# An antibody Fv against an IrrE N-terminal-like domain-containing protein

The target is an IrrE N-terminal-like domain-containing protein from Nitrospirota.

Target sequence: MGTMLKERKTMLRIPSRVVLPFGYRISVRQLSDAEMDRRDPNADGIWDDENKIIYIRRRLPVTRRRYILAHELGHAWLDWQHRYLDDGKAST

Starting Fv, numbered sequentially along each chain: VH: QVQLVQSGAEVKKPGASVKVSCKASGYTFTYYSIHWVRQAPGQGLEWMGYIDPKNGDTKYHQNFKDRVTMTRDTSISTAYMELSRLRSDDTAVYYCARLKPRYSSGLRRNYWGQGTTVTVSS VL: DIVMSQSPSSLSASVGDRVTITCKSSQSLYDSDTKRNHLAWYQQKPGKSPKLLIYWARALSSGVPDRFSGSGSGTDFTLTISSLQPEDFATYYCQQSSDGLTFGQGTKLEIK

A model of the two together, with the target as the first chain:
Amino acid sequence: MGTMLKERKTMLRIPSRVVLPFGYRISVRQLSDAEMDRRDPNADGIWDDENKIIYIRRRLPVTRRRYILAHELGHAWLDWQHRYLDDGKAST
Amino acid sequence: QVQLVQSGAEVKKPGASVKVSCKASGYTFTYYSIHWVRQAPGQGLEWMGYIDPKNGDTKYHQNFKDRVTMTRDTSISTAYMELSRLRSDDTAVYYCARLKPRYSSGLRRNYWGQGTTVTVSS
Amino acid sequence: DIVMSQSPSSLSASVGDRVTITCKSSQSLYDSDTKRNHLAWYQQKPGKSPKLLIYWARALSSGVPDRFSGSGSGTDFTLTISSLQPEDFATYYCQQSSDGLTFGQGTKLEIK
């Protein structure tokens, strides 16, 4: 039971939601192998840019899942930049 | 929600040209290639080519490369396919479609226009 | 062009049957950089635009029932319907996206 408190203190657990600058909200879901394989059997992480969801394969070491989260957030941030900087019409 | 809405049916004579439009909504138009696919009556699907709306680059199937022109107008999120020197065997339903994911590891979702019937008859 | 050959060209089956459709490409569709086979399966009903069922040989598109499955690698691919339903009457196409796009000639599936 100290493990639960220790996990909250000493590691960045995988959040269910990330908010990037300008109120850009991204959902994070950790999926079973079956659920991931239905979407992409060869992926450990997926960025769903239409629904703003990052999917992460649950059955991985936490360090790997953190890496995947960071990688997919990079895609999300680049999408935000292109949407607002290229379009220019709605955001600035 | 992603939508591709095509222009209405066309009847043409041999030797004429046809230009079909495909208006995209519900996503950032410049992020995804637009493919054109046709289907003659009772026949299978035939890929014609694609356009990258960001820069206007195209790739055409060799069967169409000397008669097809694909263009776009990013200000109105619309792709166009023009087929010239029409023959009776160009009678088909013409579809626009968004077929590829934006990222190699992203989800693949296909969106198809409703199709445009082009009839070529004398 | 990568040539896509489907088999059979048509078949007749009963509700509840297990149905298998095969697709063979003239070149390997496996991409070692992406680690994916660039092969998709589509369903098309008369008067309708095609519907994506399977992509990357095995991944189910959103909203596709689990009775549909894809398998294979390289040049040989299979679409399986584990328990045929009345709404599965359609024509099925395989499609490569390794070099341009090429569709197979189609397989017409008739119920009964």
């Amino acid at each position: 039971m100290g493990t639960m408190l220790k996990e909250r203190k000493t590691m960045l657990r995988i959040p269910s939601r990330v908010v990037l600058p300008f109120g850009y909200r991204i959902s994070v879901r950790q999926l079973s192998d079956a659920e991931m394989d239905r979407r992409d059997p060869n992926a450990d992480g997926i960025w769903d840019d239409e629904n703003k969801i990052i999917y992460i394969r649950r059955r991985l070491p936490v360090t790997r899942r953190r890496y995947i989260l960071a990688h997919e957030l990079g895609h999300a941030w680049l999408d935000w930049q292109h949407r607002y900087l290229d379009d220019g019409k709605a955001s600035t | 929600q992603v939508q591709l809405v095509q222009s209405g049916a066309e009847v043409k004579k041999p030797g004429a040209s046809v230009k079909v439009s495909c208006k995209a909504s519900g996503y950032t138009f410049t992020y995804y290639s637009i493919h054109w696919v046709r289907q003659a009556p009772g026949q299978g699907l035939e890929w014609m080519g694609y356009i990258d709306p960001k820069n206007g680059d195209t790739k055409y199937h060799q069967n169409f490369k000397d008669r097809v022109t694909m263009t776009r107008d990013t200000s109105i999120s619309t792709a166009y396919m023009e087929l010239s020197r029409l023959r009776s065997d160009d009678t088909a339903v013409y579809y626009c479609a968004r077929l590829k994911p934006r990222y190699s590891s992203g989800l693949r979702r296909n969106y198809w226009g409703q199709g445009t019937t082009v009839t070529v008859s004398s | 062009d990568i040539v896509m050959s489907q088999s059979p060209s048509s078949l007749s089956a009963s509700v509840g049957d297990r149905v298998t459709i095969t697709c063979k490409s003239s070149q390997s569709l496996y991409d070692s950089d992406t680690k994916r086979n660039h092969l998709a399966w589509y369903q098309q009903k008369p008067g309708k635009s095609p519907k994506l069922l399977i992509y990357w040989a095995r991944a189910l598109s959103s909203g596709v029932p689990d009775r549909f499955s894809g398998s294979g690698s390289g040049t040989d691919f299979t679409l399986t319907i584990s328990s045929l339903q009345p709404e599965d009457f359609a024509t099925y196409y395989c499609q490569q996206s390794s070099d341009g796009l090429t569709f197979g000639q189609g397989t017409k599936l008739e119920i009964k």

Nothing here comes from experiment: structures and binding effects alike are computational predictions.

## The target's acidic loops and nearby helix

The first mutant changes VL arginine 36 to histidine and VL arginine 58 to leucine. In the starting design, which serves as the reference, VL Arg36 forms a salt bridge with target Asp40, and VL Arg58 rests against target Pro41. The pair is predicted to render the binder less potent at binding the target. The mutant cannot be placed reliably on the target, so its contacts are unknown. Removing two positive charges beside an aspartate is a plausible cause.

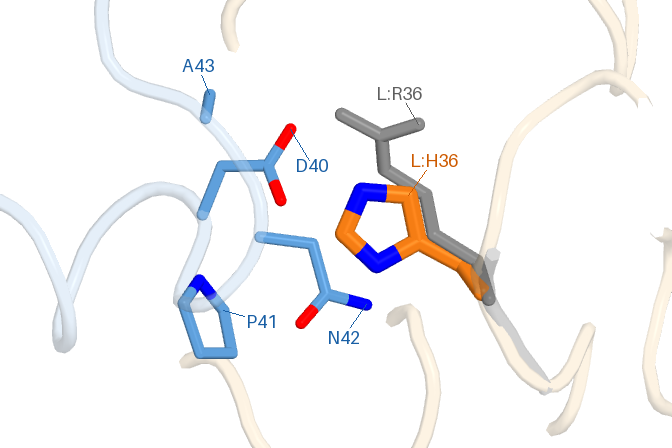
VL arginine 36 (gray) to histidine (orange), laid onto the reference pose, with target Asp40, Pro41, Asn42 and Ala43 in blue. Here and below, any dashes link polar atoms that lie close in one sampled model; the description keeps to bonds found in a majority of the models.

The next mutant changes VH tyrosine 31 and VH arginine 98, both to phenylalanine. The tyrosine hydrogen-bonds to the backbone of target Asp79 and Arg83 and lies against His82, while the arginine pairs with target Glu50. Introducing these substitutions is expected to lower binding. No dependable complex emerges, but phenylalanine supplies neither a hydroxyl nor a charge, and either loss could matter.

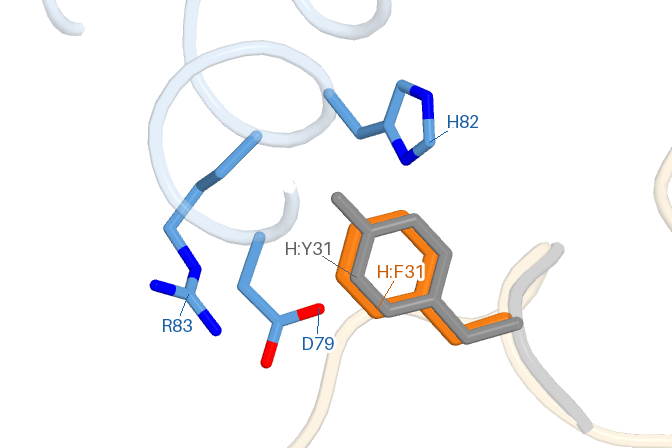
VH tyrosine 31 to phenylalanine, laid onto the reference pose beside target Asp79, His82 and Arg83.

VH threonine 28 to glutamine is then combined with VH glycine 106 to tryptophan. The threonine only grazes target Arg83 and Asp87, as the glycine does target Trp47. This variant is predicted to bind less tightly than the reference. Its position on the target is uncertain. A bulky indole may not fit where CDR-H3 had no side chain, although the glutamine could also contribute.

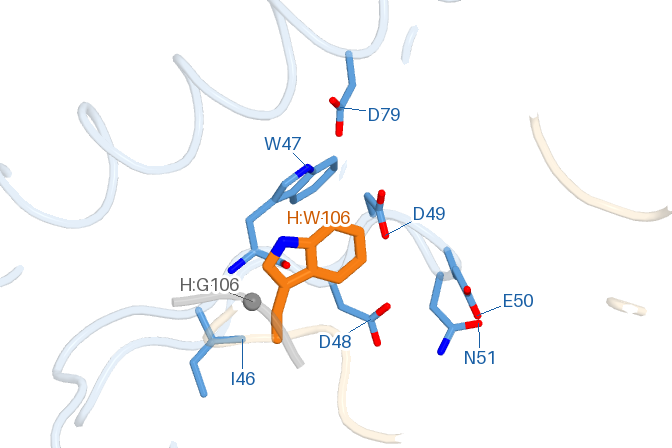
VH glycine 106 to tryptophan, laid onto the reference pose near target Ile46 to Asn51 and Asp79.

Another mutant changes VH arginine 98 to asparagine and VH glycine 106 to glutamate, replacing the partner of target Glu50 and a neighbor of target Trp47. In the prediction, these substitutions render the binder less potent. The binding geometry is unresolved, but exchanging a positive charge for a negative one probably suits the target's acidic Asp48, Asp49 and Glu50 poorly.

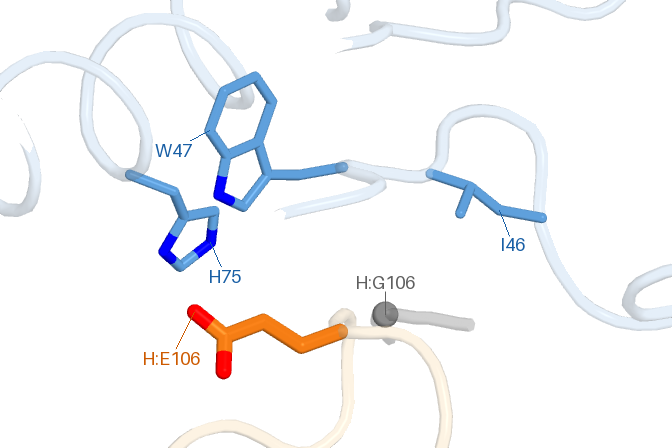
VH glycine 106 to glutamate, with target Ile46, Trp47 and His75.

## The tip of CDR-H3 and the light-chain flank

VH serine 105 to tyrosine alters a CDR-H3 residue that makes only glancing contact with target Asp40, Gly45, Ile46 and Glu72. Introducing the tyrosine is predicted to raise binding, and this mutant becomes the reference. The Fv shifts, setting VH Tyr105 against His75, Leu78 and Asp79 of the target helix, with a hydrogen bond from its backbone to Asp79.

A broad aromatic ring can cover helix surface that serine cannot. That gain apparently outweighs the contacts lost in the move: VH Tyr31 with target His82, VH Tyr32 with target Asp49, and VL Trp56 with target Asp40.

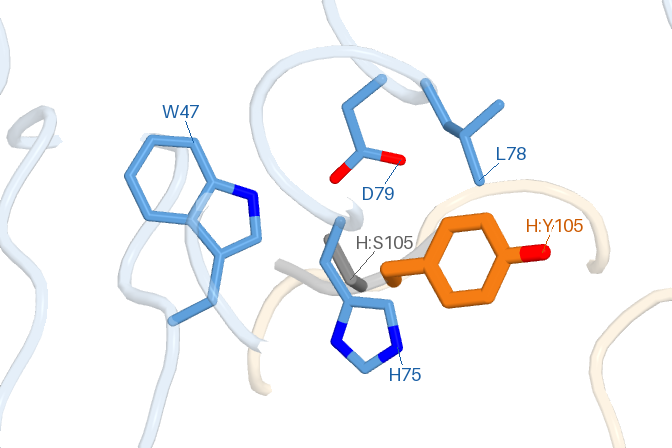
VH serine 105 to tyrosine, with the earlier binder laid onto the new pose beside target Trp47, His75, Leu78 and Asp79.

On this background, VL leucine 60 to histidine is paired with VL serine 98 to tyrosine. The leucine, in CDR-L2, just reaches target Arg39, and the serine, in CDR-L3, has no consistent contact. This variant is predicted to bind far more tightly than the reference, and both substitutions are carried forward.

VL His60 lies against target Arg38 and Arg39 and makes a main-chain hydrogen bond with the backbone of Arg39. VL Tyr98 finds no steady partner. A flat, polar, usually neutral imidazole may suit these arginines better than leucine does, but the gain belongs to the two substitutions together.

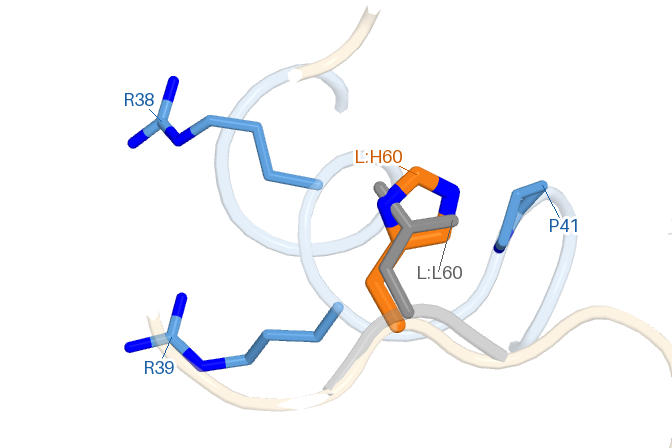
VL leucine 60 to histidine, with the earlier binder laid onto the new pose beside target Arg38, Arg39 and Pro41.

## CDR-H1 and the first half of CDR-H3

VH tyrosine 32 to arginine replaces a ring that lightly contacts target Asp49, Glu50 and Arg83. The substitution is predicted to render the binder far less potent. With no trustworthy model of the complex, the reason is tentative: target Arg83 may repel the new charge, or the ring may support the binder's own loops. Nearby carboxylates do not guarantee that an arginine will help.

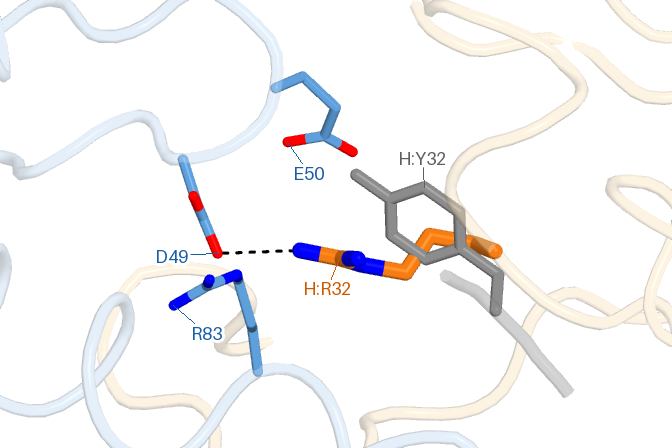
VH tyrosine 32 to arginine, with target Asp49, Glu50 and Arg83.

The next mutant changes VH tyrosine 103 to proline and VH tyrosine 105 back to serine. The former lies against target His82 and Ala90, the latter against target His75, Leu78 and Asp79. Introducing both is expected to lower binding sharply.

VH Pro103 makes no lasting contact, and in a shifted complex VH Ser105 hydrogen-bonds to target Asp49. VH Arg102 gains a salt bridge to target Asp79, but VH Lys100 loses its bridge to target Asp49, and VH Tyr31 its hydrogen bond to target Tyr84. The new contacts seem a poor exchange for aromatic packing, and proline may also distort the loop.

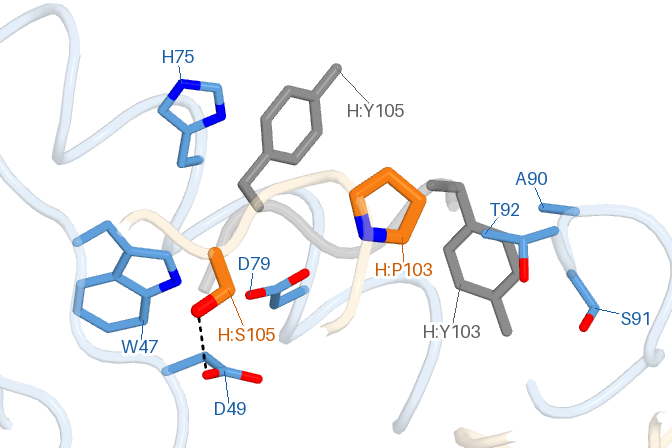
VH tyrosine 103 to proline and tyrosine 105 to serine, with target Trp47, Asp49, His75, Asp79 and Ala90 to Thr92.

VH arginine 102 to leucine comes with VL arginine 58 to phenylalanine. In the current reference, VH Arg102 has no stable target partner, whereas VL Arg58 forms a salt bridge with target Asp40. The variant is computed to bind far less tightly. It has no well-defined placement, but phenylalanine cannot preserve that salt bridge, and both changes remove positive charge from a binder facing an acidic surface.

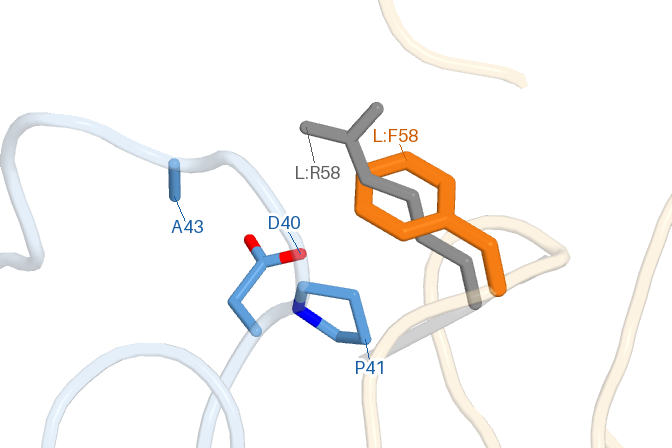
VL arginine 58 to phenylalanine, laid onto the reference pose beside target Asp40, Pro41 and Ala43.

VH lysine 100 to arginine is combined with VH arginine 102 to histidine. The lysine forms salt bridges with target Asp49 and Glu50 and lies along the latter, while VH Arg102 holds no steady contact. Together the substitutions are predicted to render the binder much less potent. The new contacts cannot be assigned. Arginine keeps the charge at VH position 100, so its broader tip may fit poorly, or the charge lost at VH position 102 may matter from a distance.

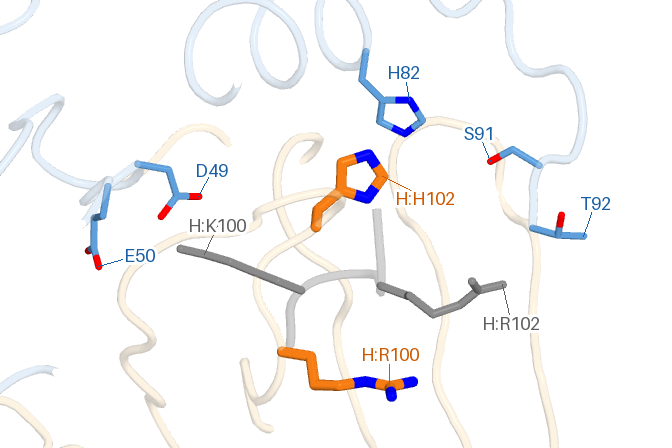
VH lysine 100 to arginine and arginine 102 to histidine, with target Asp49, Glu50, His82, Ser91 and Thr92.

Another mutant changes VH tyrosine 32 to methionine and VH proline 101 to leucine. The tyrosine skims target Asp49, Glu50 and Arg83, and the proline has no regular contact. Introducing the pair is predicted to lower binding greatly.

The Fv moves so that VH Met32 meets target Asp87, while VH Leu101 touches target Ala90 and hydrogen-bonds through its backbone to Asp86. VH Ser33 and VH His35 also engage this terminal loop, but VH Lys100 releases target Glu50 and VH Tyr31 loses its bond to target Tyr84. The original residues may hold the loops in a more favorable arrangement.

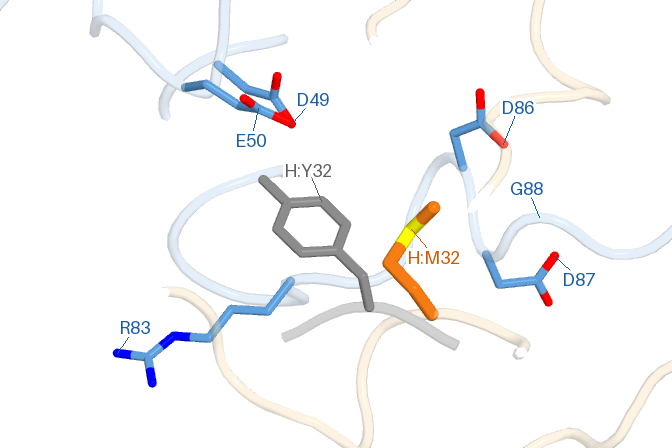
VH tyrosine 32 to methionine, with target Asp49, Glu50, Arg83 and Asp86 to Gly88.

## The target's strand and the rim of the site

VH leucine 99 to methionine is paired with VH leucine 107 to valine. VH Leu99 makes no consistent contact. VH Leu107 rests on Ile46 and Asp48 of the target strand and shares a backbone hydrogen bond with its Trp47. This variant is predicted to bind more tightly than the reference and takes its place.

VH Val107 keeps the backbone bond and the contact with target Asp48, and VH Met99 has no steady partner. Elsewhere, VH Tyr50 gains a hydrogen bond to the backbone of target Ala90, and VH Tyr111 gains one to target Glu50. Valine favors an extended backbone and may steady the strand pairing, though methionine could equally act by repacking the loop's base.

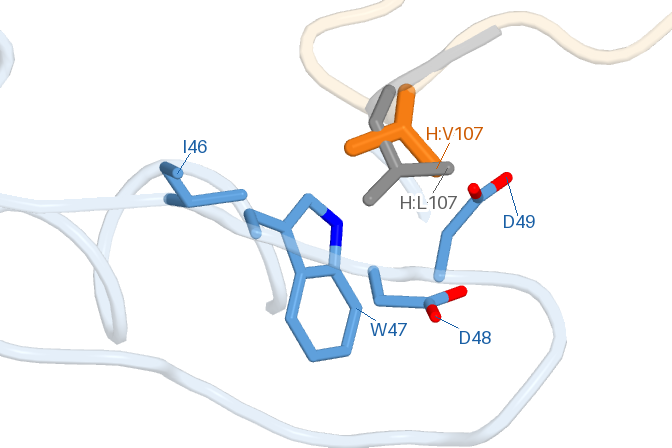
VH leucine 107 to valine, with target Ile46, Trp47, Asp48 and Asp49.

VL tyrosine 98 to asparagine changes a residue that now brushes target Thr92. The substitution is predicted to render the binder less potent. VL Asn98 has no persistent contact, and the Fv shifts. Among other changes, VL Arg36 gains a salt bridge to target Asp40, while VH Tyr50 and VH Lys54 lose hydrogen bonds to the target backbone at Ala90 and Arg83. The tyrosine's faint contact hardly explains the result, so the ring may help indirectly, by positioning neighboring loops.

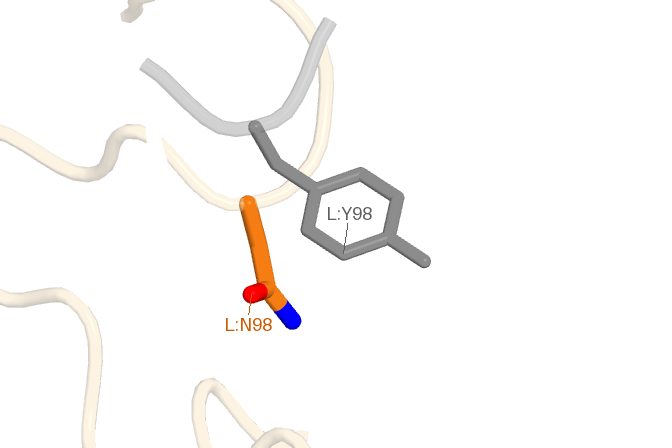
VL tyrosine 98 to asparagine, with no target residue near enough to be drawn.

VH tyrosine 103 to aspartate is then combined with VH tyrosine 105 to serine. The first ring covers target His82 and the second target His75 and Leu78, with the backbone of VH Tyr105 bonded to target Asp79. Introducing these substitutions is expected to lower binding steeply.

Neither new residue keeps hold of the target. As the complex rearranges, VH Tyr31 moves from target Tyr84 to His82, and VH Tyr32 from target Arg83 to Asp49. Lost aromatic packing is again a likely cause, perhaps compounded by a negative charge near an acidic surface.

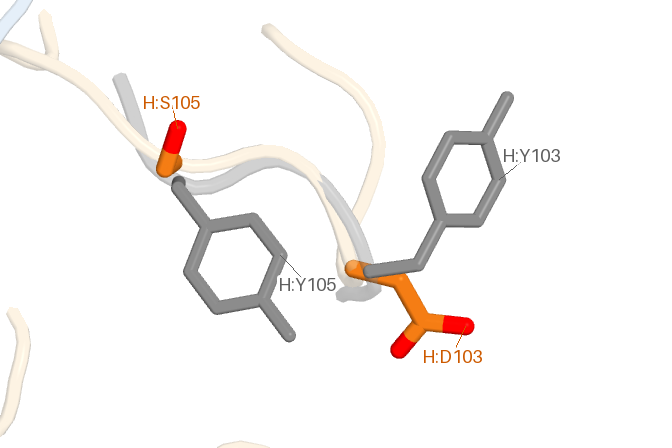
VH tyrosine 103 to aspartate and tyrosine 105 to serine, with the earlier binder laid onto the new pose and no target residue near enough to be drawn.

VH glycine 106 to tryptophan is paired with VL histidine 60 to tryptophan. The glycine lightly contacts target Trp47, Asp49 and Asp79, and the histidine lies against target Arg38 and Arg39, bonding backbone to backbone with the latter. This variant is predicted to bind far less tightly than the reference. No reliable bound arrangement is found. Either indole could crowd a close backbone approach, and CDR-H3 may need the flexibility of glycine.

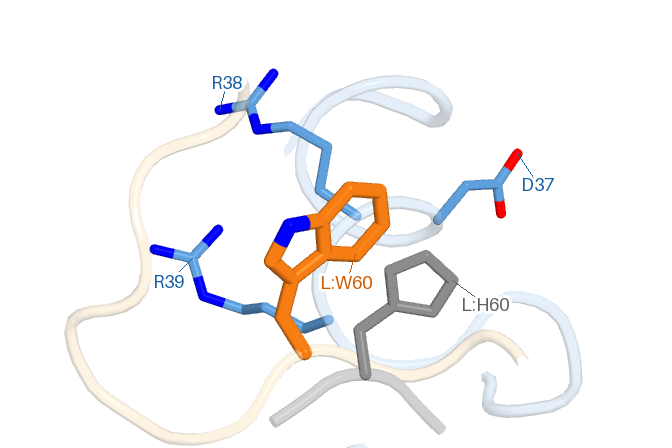
VL histidine 60 to tryptophan, with target Asp37, Arg38 and Arg39.

## The whole interface

The best design overall carries VH leucine 99 to methionine, serine 105 to tyrosine and leucine 107 to valine, with VL leucine 60 to histidine and serine 98 to tyrosine. It is predicted to bind far more tightly than the starting Fv, and its interface is modelled with confidence.

Final Fv: VH: QVQLVQSGAEVKKPGASVKVSCKASGYTFTYYSIHWVRQAPGQGLEWMGYIDPKNGDTKYHQNFKDRVTMTRDTSISTAYMELSRLRSDDTAVYYCARMKPRYSYGVRRNYWGQGTTVTVSS VL: DIVMSQSPSSLSASVGDRVTITCKSSQSLYDSDTKRNHLAWYQQKPGKSPKLLIYWARAHSSGVPDRFSGSGSGTDFTLTISSLQPEDFATYYCQQSYDGLTFGQGTKLEIK

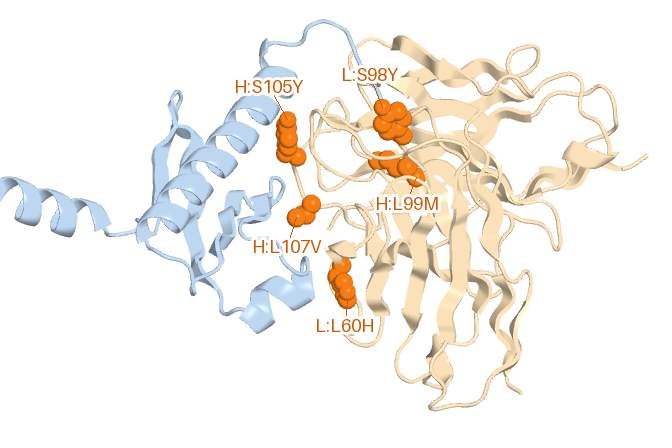
The final complex, with the target pale blue, the binder pale orange and the side chains that differ from the start as orange spheres.

The predictions favor positive side chains placed at the target's carboxylates: VH Arg98, Lys100 and Arg109 around target Asp48, Asp49 and Glu50, and VL Arg58 at target Asp40. Along the target helix they favor tyrosines, with VH Tyr105 on His75 and Leu78, VH Tyr103 on His82, and VH Tyr31 and Tyr32 around Arg83 and Tyr84. Backbone hydrogen bonds complete the site, from a compact VH Val107 to target Trp47 and from VL His60 to target Arg39.

Single substitutions support tyrosine at VH positions 32 and 105 and at VL position 98. The other preferences rest on paired changes or modelled contacts. Within that limit, the predictions argue against stripping positive charge from the interface, trading the CDR-H3 rings for small residues, putting a bulky or acidic residue in place of VH Gly106, or assuming that a residue with little target contact is free to change.